Side-chain swaps in a minibinder against an Immunity protein 30 domain-containing protein from Bacillaceae

Target sequence: MKLNAEVYRLGLLIGFFSIQEVIIWADTLIEQLDKPPYEIIMLSLSSKDDICTVERKLSEIKGEYDTELLPKIIMGLMNDYLHDKENTGRVIKSLEQLLKYLPSNDDEIESEIHFLSDGYYLAHQNIYGEEQEVLDNLRVFLQQFRGYTCYKGASIVKD

Starting binder sequence: SKEEIEKRAEKLKEEIENDEDLDEDTLNSFLRELADLYEAMPSDFIRYLEMLAVRKRRAYLAAQ

This is the structural model for those sequences.
Amino acid sequence: MKLNAEVYRLGLLIGFFSIQEVIIWADTLIEQLDKPPYEIIMLSLSSKDDICTVERKLSEIKGEYDTELLPKIIMGLMNDYLHDKENTGRVIKSLEQLLKYLPSNDDEIESEIHFLSDGYYLAHQNIYGEEQEVLDNLRVFLQQFRGYTCYKGASIVKD
Amino acid sequence: SKEEIEKRAEKLKEEIENDEDLDEDTLNSFLRELADLYEAMPSDFIRYLEMLAVRKRRAYLAAQ
Repeated sequence: MKLNAEVYRLGLLIGFFSIQEVIIWADTLIEQLDKPPYEIIMLSLSSKDDICTVERKLSEIKGEYDTELLPKIIMGLMNDYLHDKENTGRVIKSLEQLLKYLPSNDDEIESEIHFLSDGYYLAHQNIYGEEQEVLDNLRVFLQQFRGYTCYKGASIVKD
Repeated sequence: SKEEIEKRAEKLKEEIENDEDLDEDTLNSFLRELADLYEAMPSDFIRYLEMLAVRKRRAYLAAQ
């Protein structure tokens, strides 16, 4: 539960998840668990909250989790979203924000994200390149994270 | 008291089950109250009402 809560918290911070997606996750838990924690009920009540409030509610869910696993799970979910090319812009934008939260010793991943972000900007503005080529490169990059969406509770994380 | 909690939970049951015109704000108010009642007196009955309120809110939102 705590790992999933931290995935939603990071996803909110980078603009990958909406508050509505957090509420859907909380509601799913309320329907599935015999004794949903009080903090999950409070998340379910977040329709009028701002992002800061929902982020705080997610942080209050108790438990331990692997902090290095979070960016990998998020990028695995981004990989799943790219089966629909309409999500390309959303994925690129949230990848840019994810740079702030990557481990400092992952320079190759940071370089790839900068390359993809620059390529998307140029193609989308009709300056250089094509959006389809950027999408193909993005899919190749994110393919390495596809295994992380099968983590326990990953089906609860998706939309 | 236990008697007051049980009485309020029974009233909420009647409102949730019998009123087909409940909107999101009303159901959220009920869900918040049920959560507070559960903290004071855990019971399977209050737990059921929490689940019912979530299901009704989902149905309401889907109809919008």

Every structure, and every gain, loss or neutral effect described here, was estimated by computation rather than measured.

1. The first mutant carried Glu39→Phe in the binder's second helix, where the glutamate had rested against target Tyr38. The swap greatly loosened the binder's predicted grip. Phe39 made no lasting contact with the target, although binder Val54 and Arg55 gained packing against target Glu31. A rigid ring was probably less able than the flexible, polar glutamate to lie along the tyrosine. The starting sequence remained the best design so far.

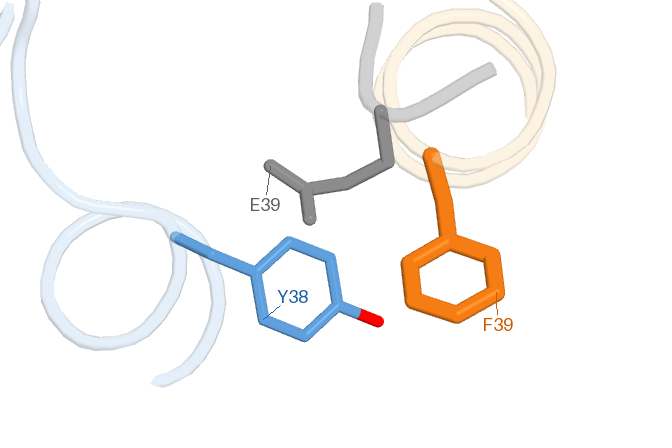
Glu39→Phe beside target Tyr38, with the old side chain in gray, the new one in orange and the target in blue. Dashes in these pictures mark polar contacts in a single prediction; the description keeps to bonds found in a majority of the models.

2. Leu31→Ile + Arg55→Phe altered a binder leucine that lay against target Ile41 and Leu45, and a third-helix arginine that formed a salt bridge with target Glu31. With this pair, predicted affinity fell sharply, and the mutant was set aside. Ile31 kept Leu45 but lost Ile41, while Phe55 could only pack against Glu31. Binder Arg57 also lost a hydrogen bond to target Ser44, though Arg32 gained contact with target Met42. Isoleucine branches closer to the backbone than leucine and may have filled the hydrophobic patch less well, but the lost charge pair could also have been responsible.

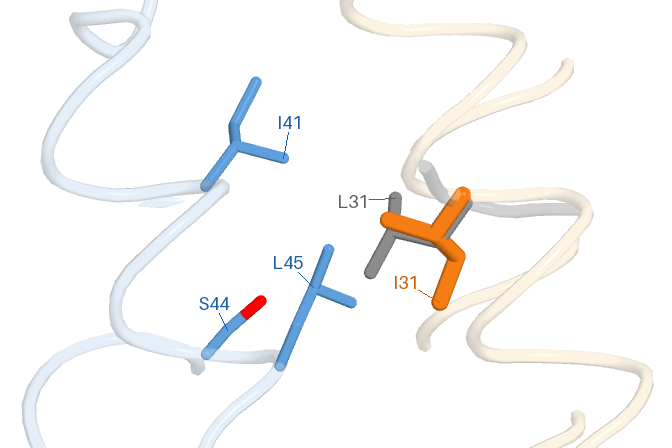
Leu31→Ile, with target Ile41, Ser44 and Leu45.

3. Arg32→Asn replaced a second-helix side chain that had lain across target Leu45. After this swap, the binder showed a large loss in predicted affinity relative to the starting design, which was kept. No reliable bound arrangement emerged, so the new contacts could not be described. The long aliphatic stem of arginine can cover a hydrophobic residue while its charged tip stays in water, and the short, polar asparagine probably could not do the same.

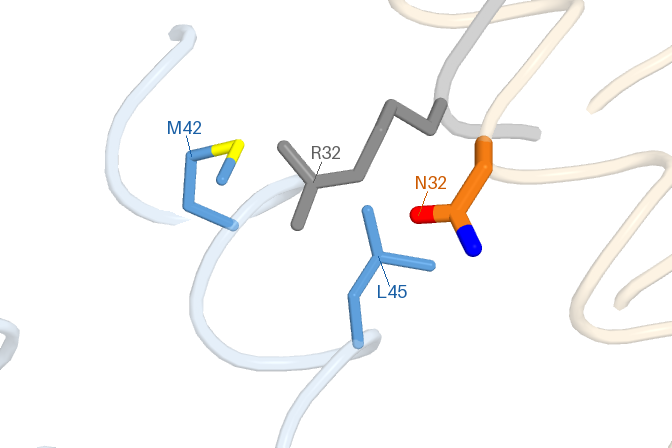
Arg32→Asn, with target Met42 and Leu45.

4. Val54→Ala trimmed a third-helix residue that had sat against target Asp27 and Ile30. Introducing it brought a steep decline in predicted binding, and it was not retained. The binder could no longer be placed on the target with any certainty. Alanine suits a helix well, so the likelier cause was a gap left beside Ile30 by the removal of valine's two methyl groups.

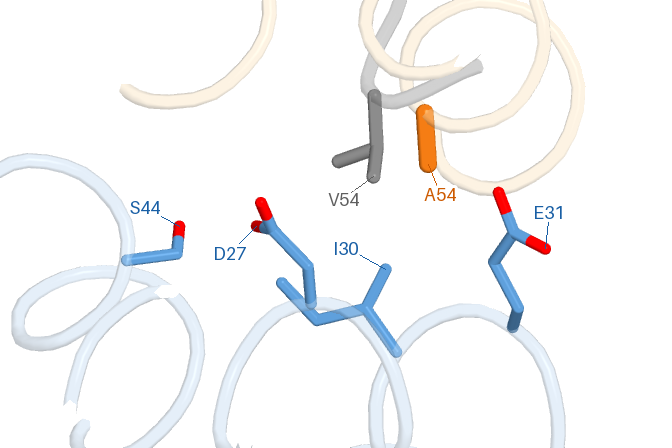
Val54→Ala, with target Asp27, Ile30, Glu31 and Ser44.

5. Arg57→Val changed a third-helix arginine that formed a salt bridge with target Asp27 and hydrogen bonds with both the side chain and the backbone of target Ser44. Against the target, this made for a much worse predicted binder, and the starting design stood. The mutant had no dependable docking position. Arginine's broad guanidinium group had linked two separate stretches of the target chain, a role for which valine presumably lacked the reach, the charge and the hydrogen-bond donors.

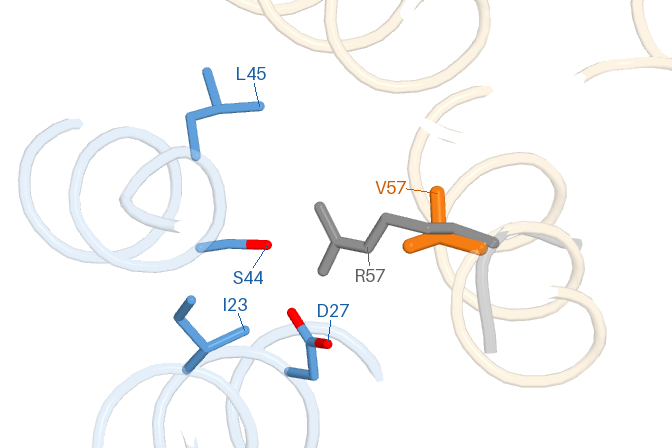
Arg57→Val laid onto the earlier design's pose, with target Ile23, Asp27, Ser44 and Leu45.

6. Arg55→Gln + Arg57→Met replaced the binder arginines paired with target Glu31 and with target Asp27 and Ser44, respectively. The predicted affinity conferred by these swaps trailed far behind that of the best design so far, and neither was kept. The binder shifted on the target, leaving Gln55 without a regular partner and Met57 against target Leu45. Binder Arg32, Tyr38 and Met51 found new packing on target Tyr38, Lys35 and Ile30, respectively. However, binder Asp25 lost its salt bridge to target Lys48, Asn28 left target Leu45, and Leu31 left target Ile41. The arginines may have helped to set the binder's position, though their separate shares were not resolved.

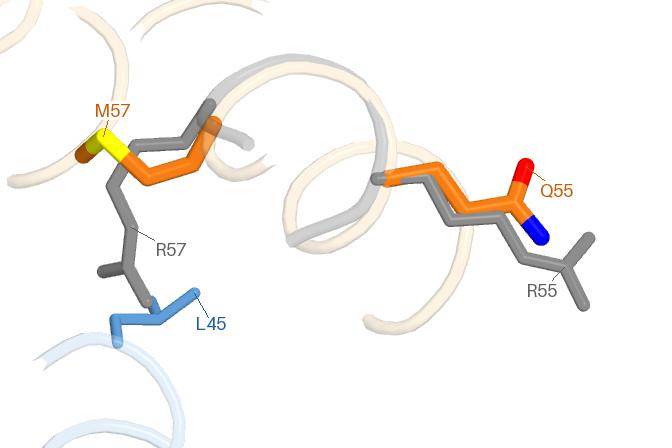
Arg57→Met + Arg55→Gln near target Leu45, with the old binder laid onto the new pose.

7. Asp25→Tyr + Glu39→Lys altered opposite ends of the binder's second helix, where the aspartate had formed a salt bridge with target Lys48 and the glutamate had touched target Tyr38. The binder's modelled grip was thereby loosened considerably, and the pair was dropped. Lys39 still packed on Tyr38, whereas Tyr25 found no stable contact. At target Glu31, binder Arg55 lost its salt bridge and Arg58 gained packing. The missing charge pair with Lys48 was a plausible cause, but this mutant alone could not separate the two swaps.

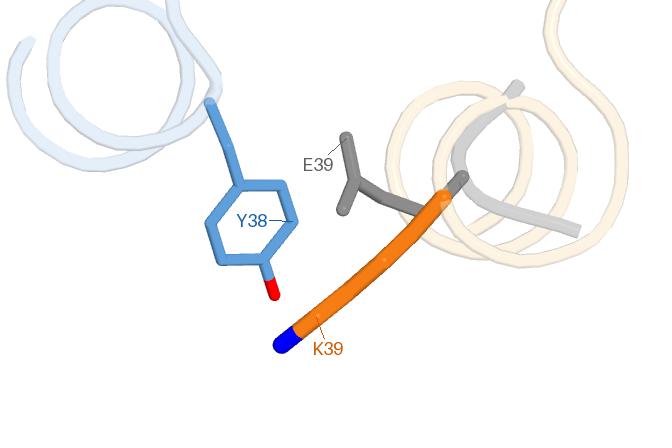
Glu39→Lys, with target Tyr38.

8. Arg32→Gly + Ala35→Ile changed the binder residue covering target Leu45 and the alanine tucked against target Tyr38 and Ile41. When the binder carried both, its computed affinity fell a long way, and the starting design was retained. No trustworthy complex was obtained. Glycine removed the side chain over Leu45 and tends to destabilize helices, while isoleucine may have crowded a space suited to a methyl group. Since another swap at position 32 had been damaging by itself, the effect of Ile35 remained uncertain.

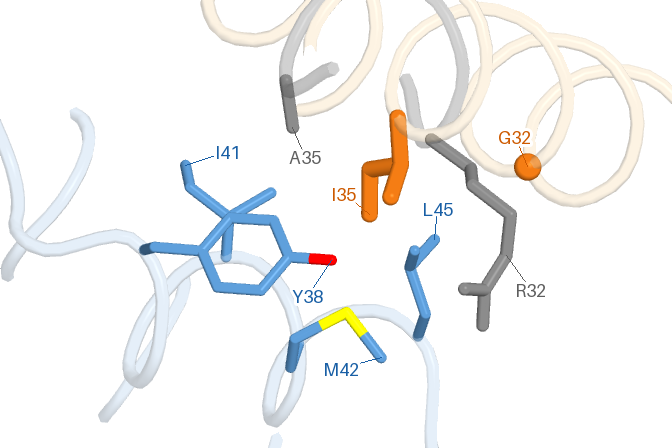
Ala35→Ile + Arg32→Gly, with target Tyr38, Ile41, Met42 and Leu45.

9. Asp36→Glu + Arg55→Ser lengthened a second-helix aspartate that had hydrogen-bonded to target Tyr38 and shortened an arginine paired with target Glu31. After these swaps, the binder showed a clear loss in predicted affinity, milder than the earlier losses, and they were not adopted. Each new side chain only grazed the former partner, while binder Val54 gained packing on Glu31. The extra methylene of glutamate may have carried the carboxylate out of position, and serine was too short and uncharged to replace the salt bridge. Either could have contributed.

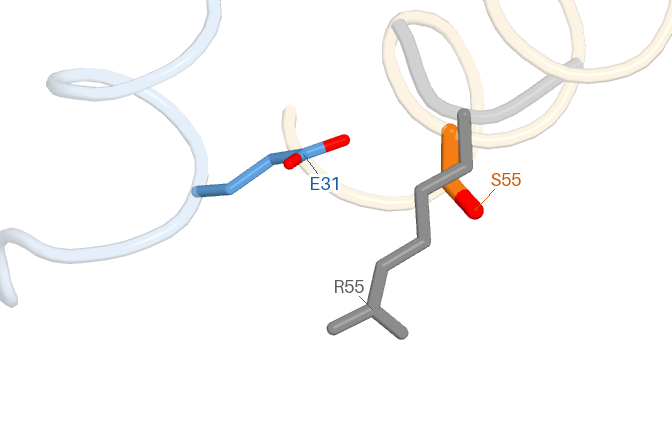
Arg55→Ser, with target Glu31.

10. Asp36→Phe + Arg58→Glu replaced the binder's hydrogen-bond partner for target Tyr38 and another third-helix arginine that formed a salt bridge with target Glu31. Introducing them produced a marked decline in predicted binding, so the best design so far was unchanged. The mutant's position on the target was left unresolved. Glu58 would have brought a negative charge toward target Asp27 and Glu31, and Phe36 could not reproduce the aspartate's hydrogen bond. Charge repulsion was a reasonable explanation, though it was not tested alone.

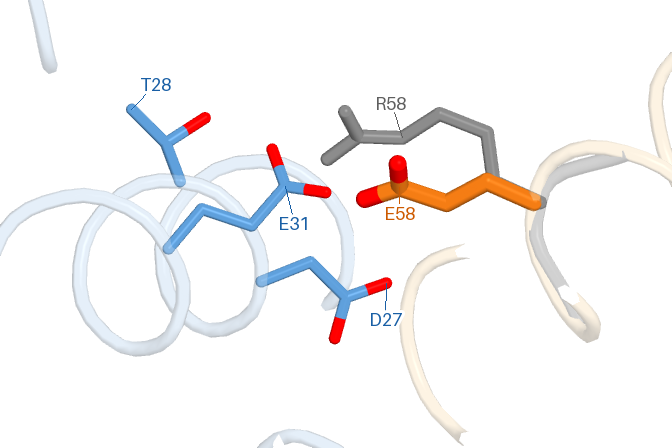
Arg58→Glu laid onto the earlier design's pose, with target Asp27, Thr28 and Glu31.

11. Arg55→Gln + Arg57→Lys revisited the binder arginines that engaged target Glu31 and target Asp27 and Ser44. Against the target, the pair made for a far worse predicted binder and was discarded. No convincing bound structure was found. Lysine preserved the charge at position 57, but its single amino group may have been unable to serve Asp27 and Ser44 together. That reading agreed with the valine and methionine mutants, although Gln55 may also have played a part.

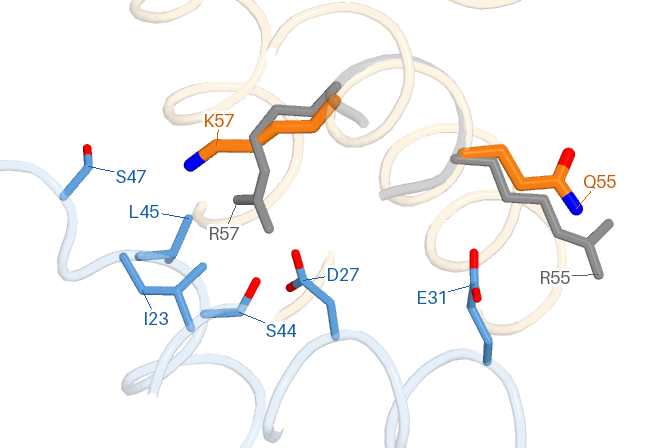
Arg57→Lys + Arg55→Gln laid onto the earlier design's pose, with target Ile23, Asp27, Glu31, Ser44, Leu45 and Ser47.

12. Phe30→Tyr + Met51→Arg changed a second-helix residue with no consistent target contact and a third-helix methionine that had leaned on target Glu31. The predicted affinity conferred by the pair exceeded that of the starting design, and this mutant became the best design so far. Arg51 formed a hydrogen bond to the backbone of target Leu33 and a salt bridge with target Asp34, both in a loop, while Tyr30 stayed clear of the target. A long, positive hydrogen-bond donor probably suited this acidic region better than methionine. An indirect contribution from Tyr30 could not be excluded.

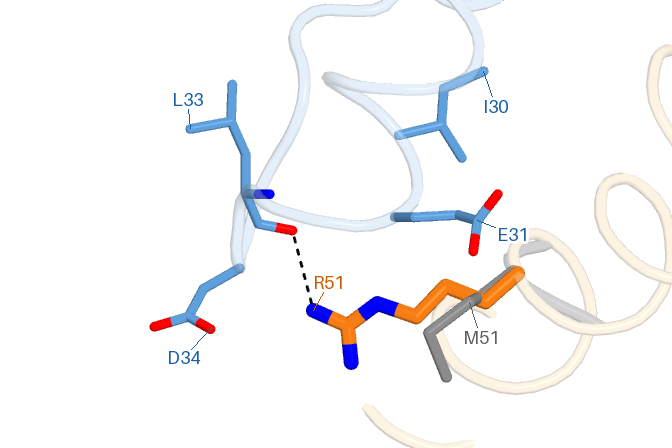
Met51→Arg, with target Ile30, Glu31, Leu33 and Asp34.

13. Asn28→Gly + Arg32→Leu, made on the design carrying Tyr30 and Arg51, replaced binder residues one helical turn apart that had both packed on target Leu45. The predicted grip was thereby severely loosened, and neither swap went forward. The complex could not be modelled reliably. Gly28 may have uncovered part of Leu45 and weakened the helix, and leucine, although hydrophobic, lacked arginine's length and charge. Every mutant altered at position 32 had fared poorly, but only the asparagine had been tested singly.

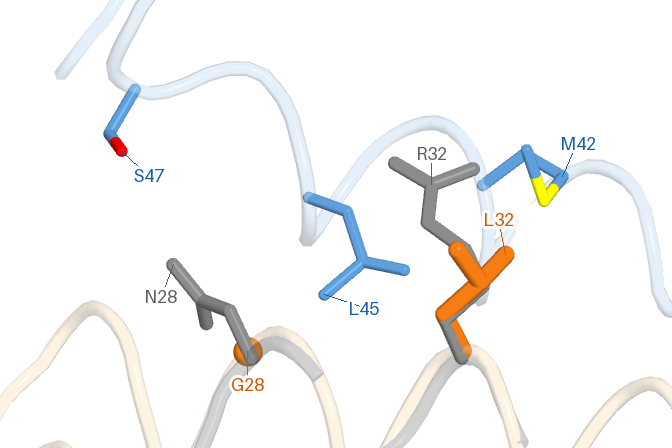
Arg32→Leu + Asn28→Gly, with target Met42, Leu45 and Ser47.

14. Glu50→Met replaced a third-helix glutamate that had only brushed target Ile30 and Ile41. When the binder carried this swap, its predicted affinity rose, and Met50 joined Tyr30 and Arg51 in the best design so far. The methionine packed on Ile41. Nearby, binder Tyr38 gained a hydrogen bond to the backbone of target Asp34 and contact with target Pro36. Binder Arg47 gave up its hydrogen bond and packing with target Ile30 and packed on Asp34, while Arg51 lost its salt bridge to Asp34. A flexible, nonpolar chain probably fitted beside the isoleucines better than a carboxylate, which is costly to shield from water. The gain also suggested that the Arg51 salt bridge was dispensable.

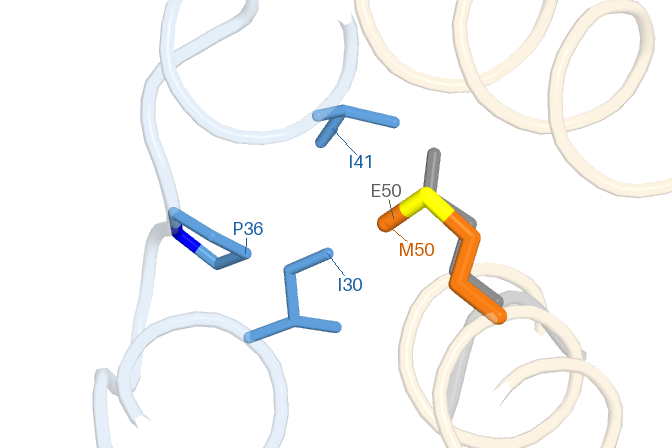
Glu50→Met, with target Ile30, Pro36 and Ile41.

15. Glu39→Lys was next made alone, on the design carrying Met50, at the binder position that rested against target Tyr38. After this swap, the binder showed approximate parity in predicted affinity with the best design so far, which kept its glutamate. Lys39 packed on Tyr38 as before. The contact therefore seemed to depend on a flexible stem with a polar end rather than on the sign of the charge, consistent with the loss seen with phenylalanine. The result also pointed to Asp25→Tyr as the more harmful swap in mutant 7, although the two backgrounds differed.

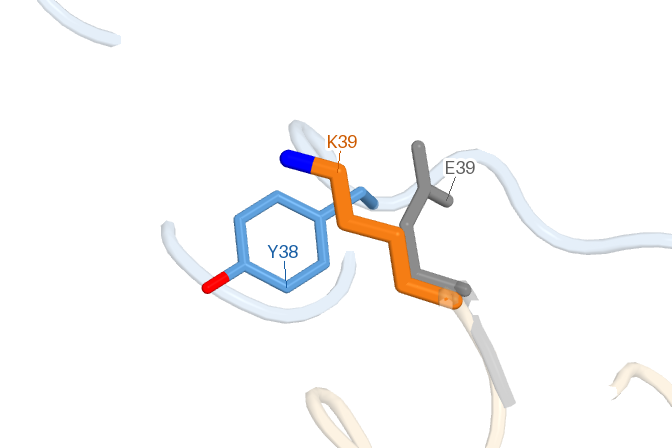
Glu39→Lys, with target Tyr38.

16. Leu31→Ala shortened the second-helix leucine that lay against target Ile41 and Leu45. Introducing it gave a large decline in predicted binding, and the leucine was retained. Ala31 lost Ile41 and scarcely reached Leu45. Binder Tyr38 also lost its contacts with target Asp34 and Pro36, and Arg57 lost a hydrogen bond to target Ser44, while Arg58 gained packing on target Asp27. As in the isoleucine mutant, contact with Ile41 and a bond to Ser44 disappeared together, suggesting that leucine's length and shape helped to seat both helices.

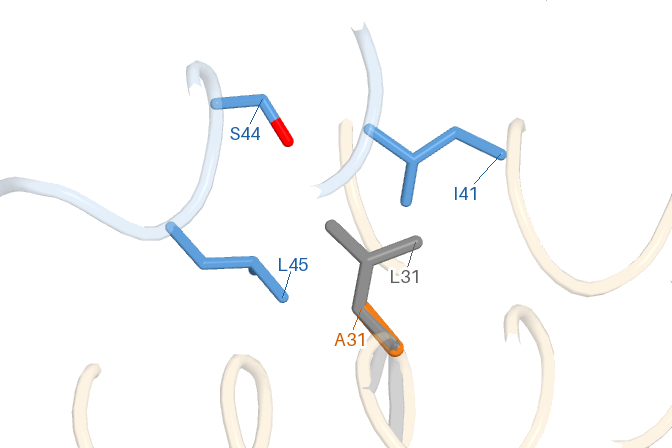
Leu31→Ala, with target Ile41, Ser44 and Leu45.

The best design overall was mutant 14, which carried Phe30→Tyr + Glu50→Met + Met51→Arg. It was predicted to bind far better than the starting design, and its interface was modelled with confidence.

Final binder sequence: SKEEIEKRAEKLKEEIENDEDLDEDTLNSYLRELADLYEAMPSDFIRYLMRLAVRKRRAYLAAQ

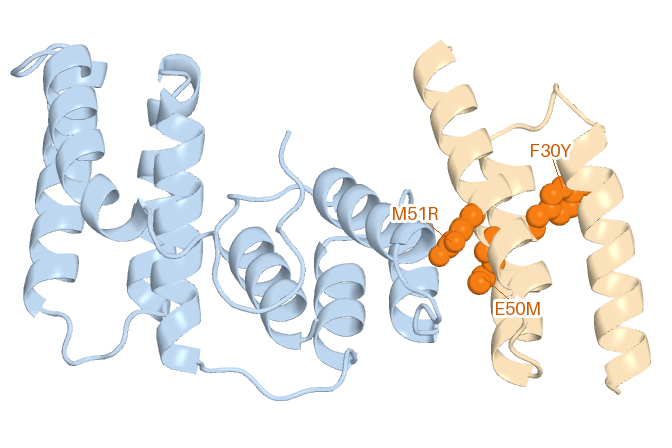
The whole final complex, with the target in pale blue, the binder in pale orange and the side chains that differ from the start as orange spheres.

Taken together, the predictions favored a binder that covered the target's hydrophobic Ile30, Ile41 and Leu45 with closely fitting side chains. Binder Leu31 spanned Ile41 and Leu45, Met50 packed on Ile41, Val54 sat on Ile30, and the long Arg32 lay over Leu45. Asn28 and the small Ala35 completed this surface, though neither was tested alone.

Along the target's acidic face, the predictions favored arginines. Binder Arg57 linked target Asp27 to Ser44, Arg58 paired with Glu31, and Arg51 hydrogen-bonded to the backbone of Ile30, Glu31 and Leu33. Binder Arg47 and Tyr38 held the target's loop at Asp34. Arg55 was less certainly needed, since it was changed only alongside other residues and made no steady contact in the final complex. At the edges, binder Glu24, Asp25 and Asp36 supplied polar partners for target Ser47, Lys48 and Tyr38, and position 39 accepted either glutamate or lysine.

The predictions disfavored shortening binder Leu31, Arg32, Val54 or Arg57, placing phenylalanine at position 39, and leaving a carboxylate at position 50 beside the target's isoleucines. On the weaker evidence of paired swaps, they also argued against glycine in the second helix, loss of the acidic partner for target Lys48, and a negative charge facing target Asp27 and Glu31.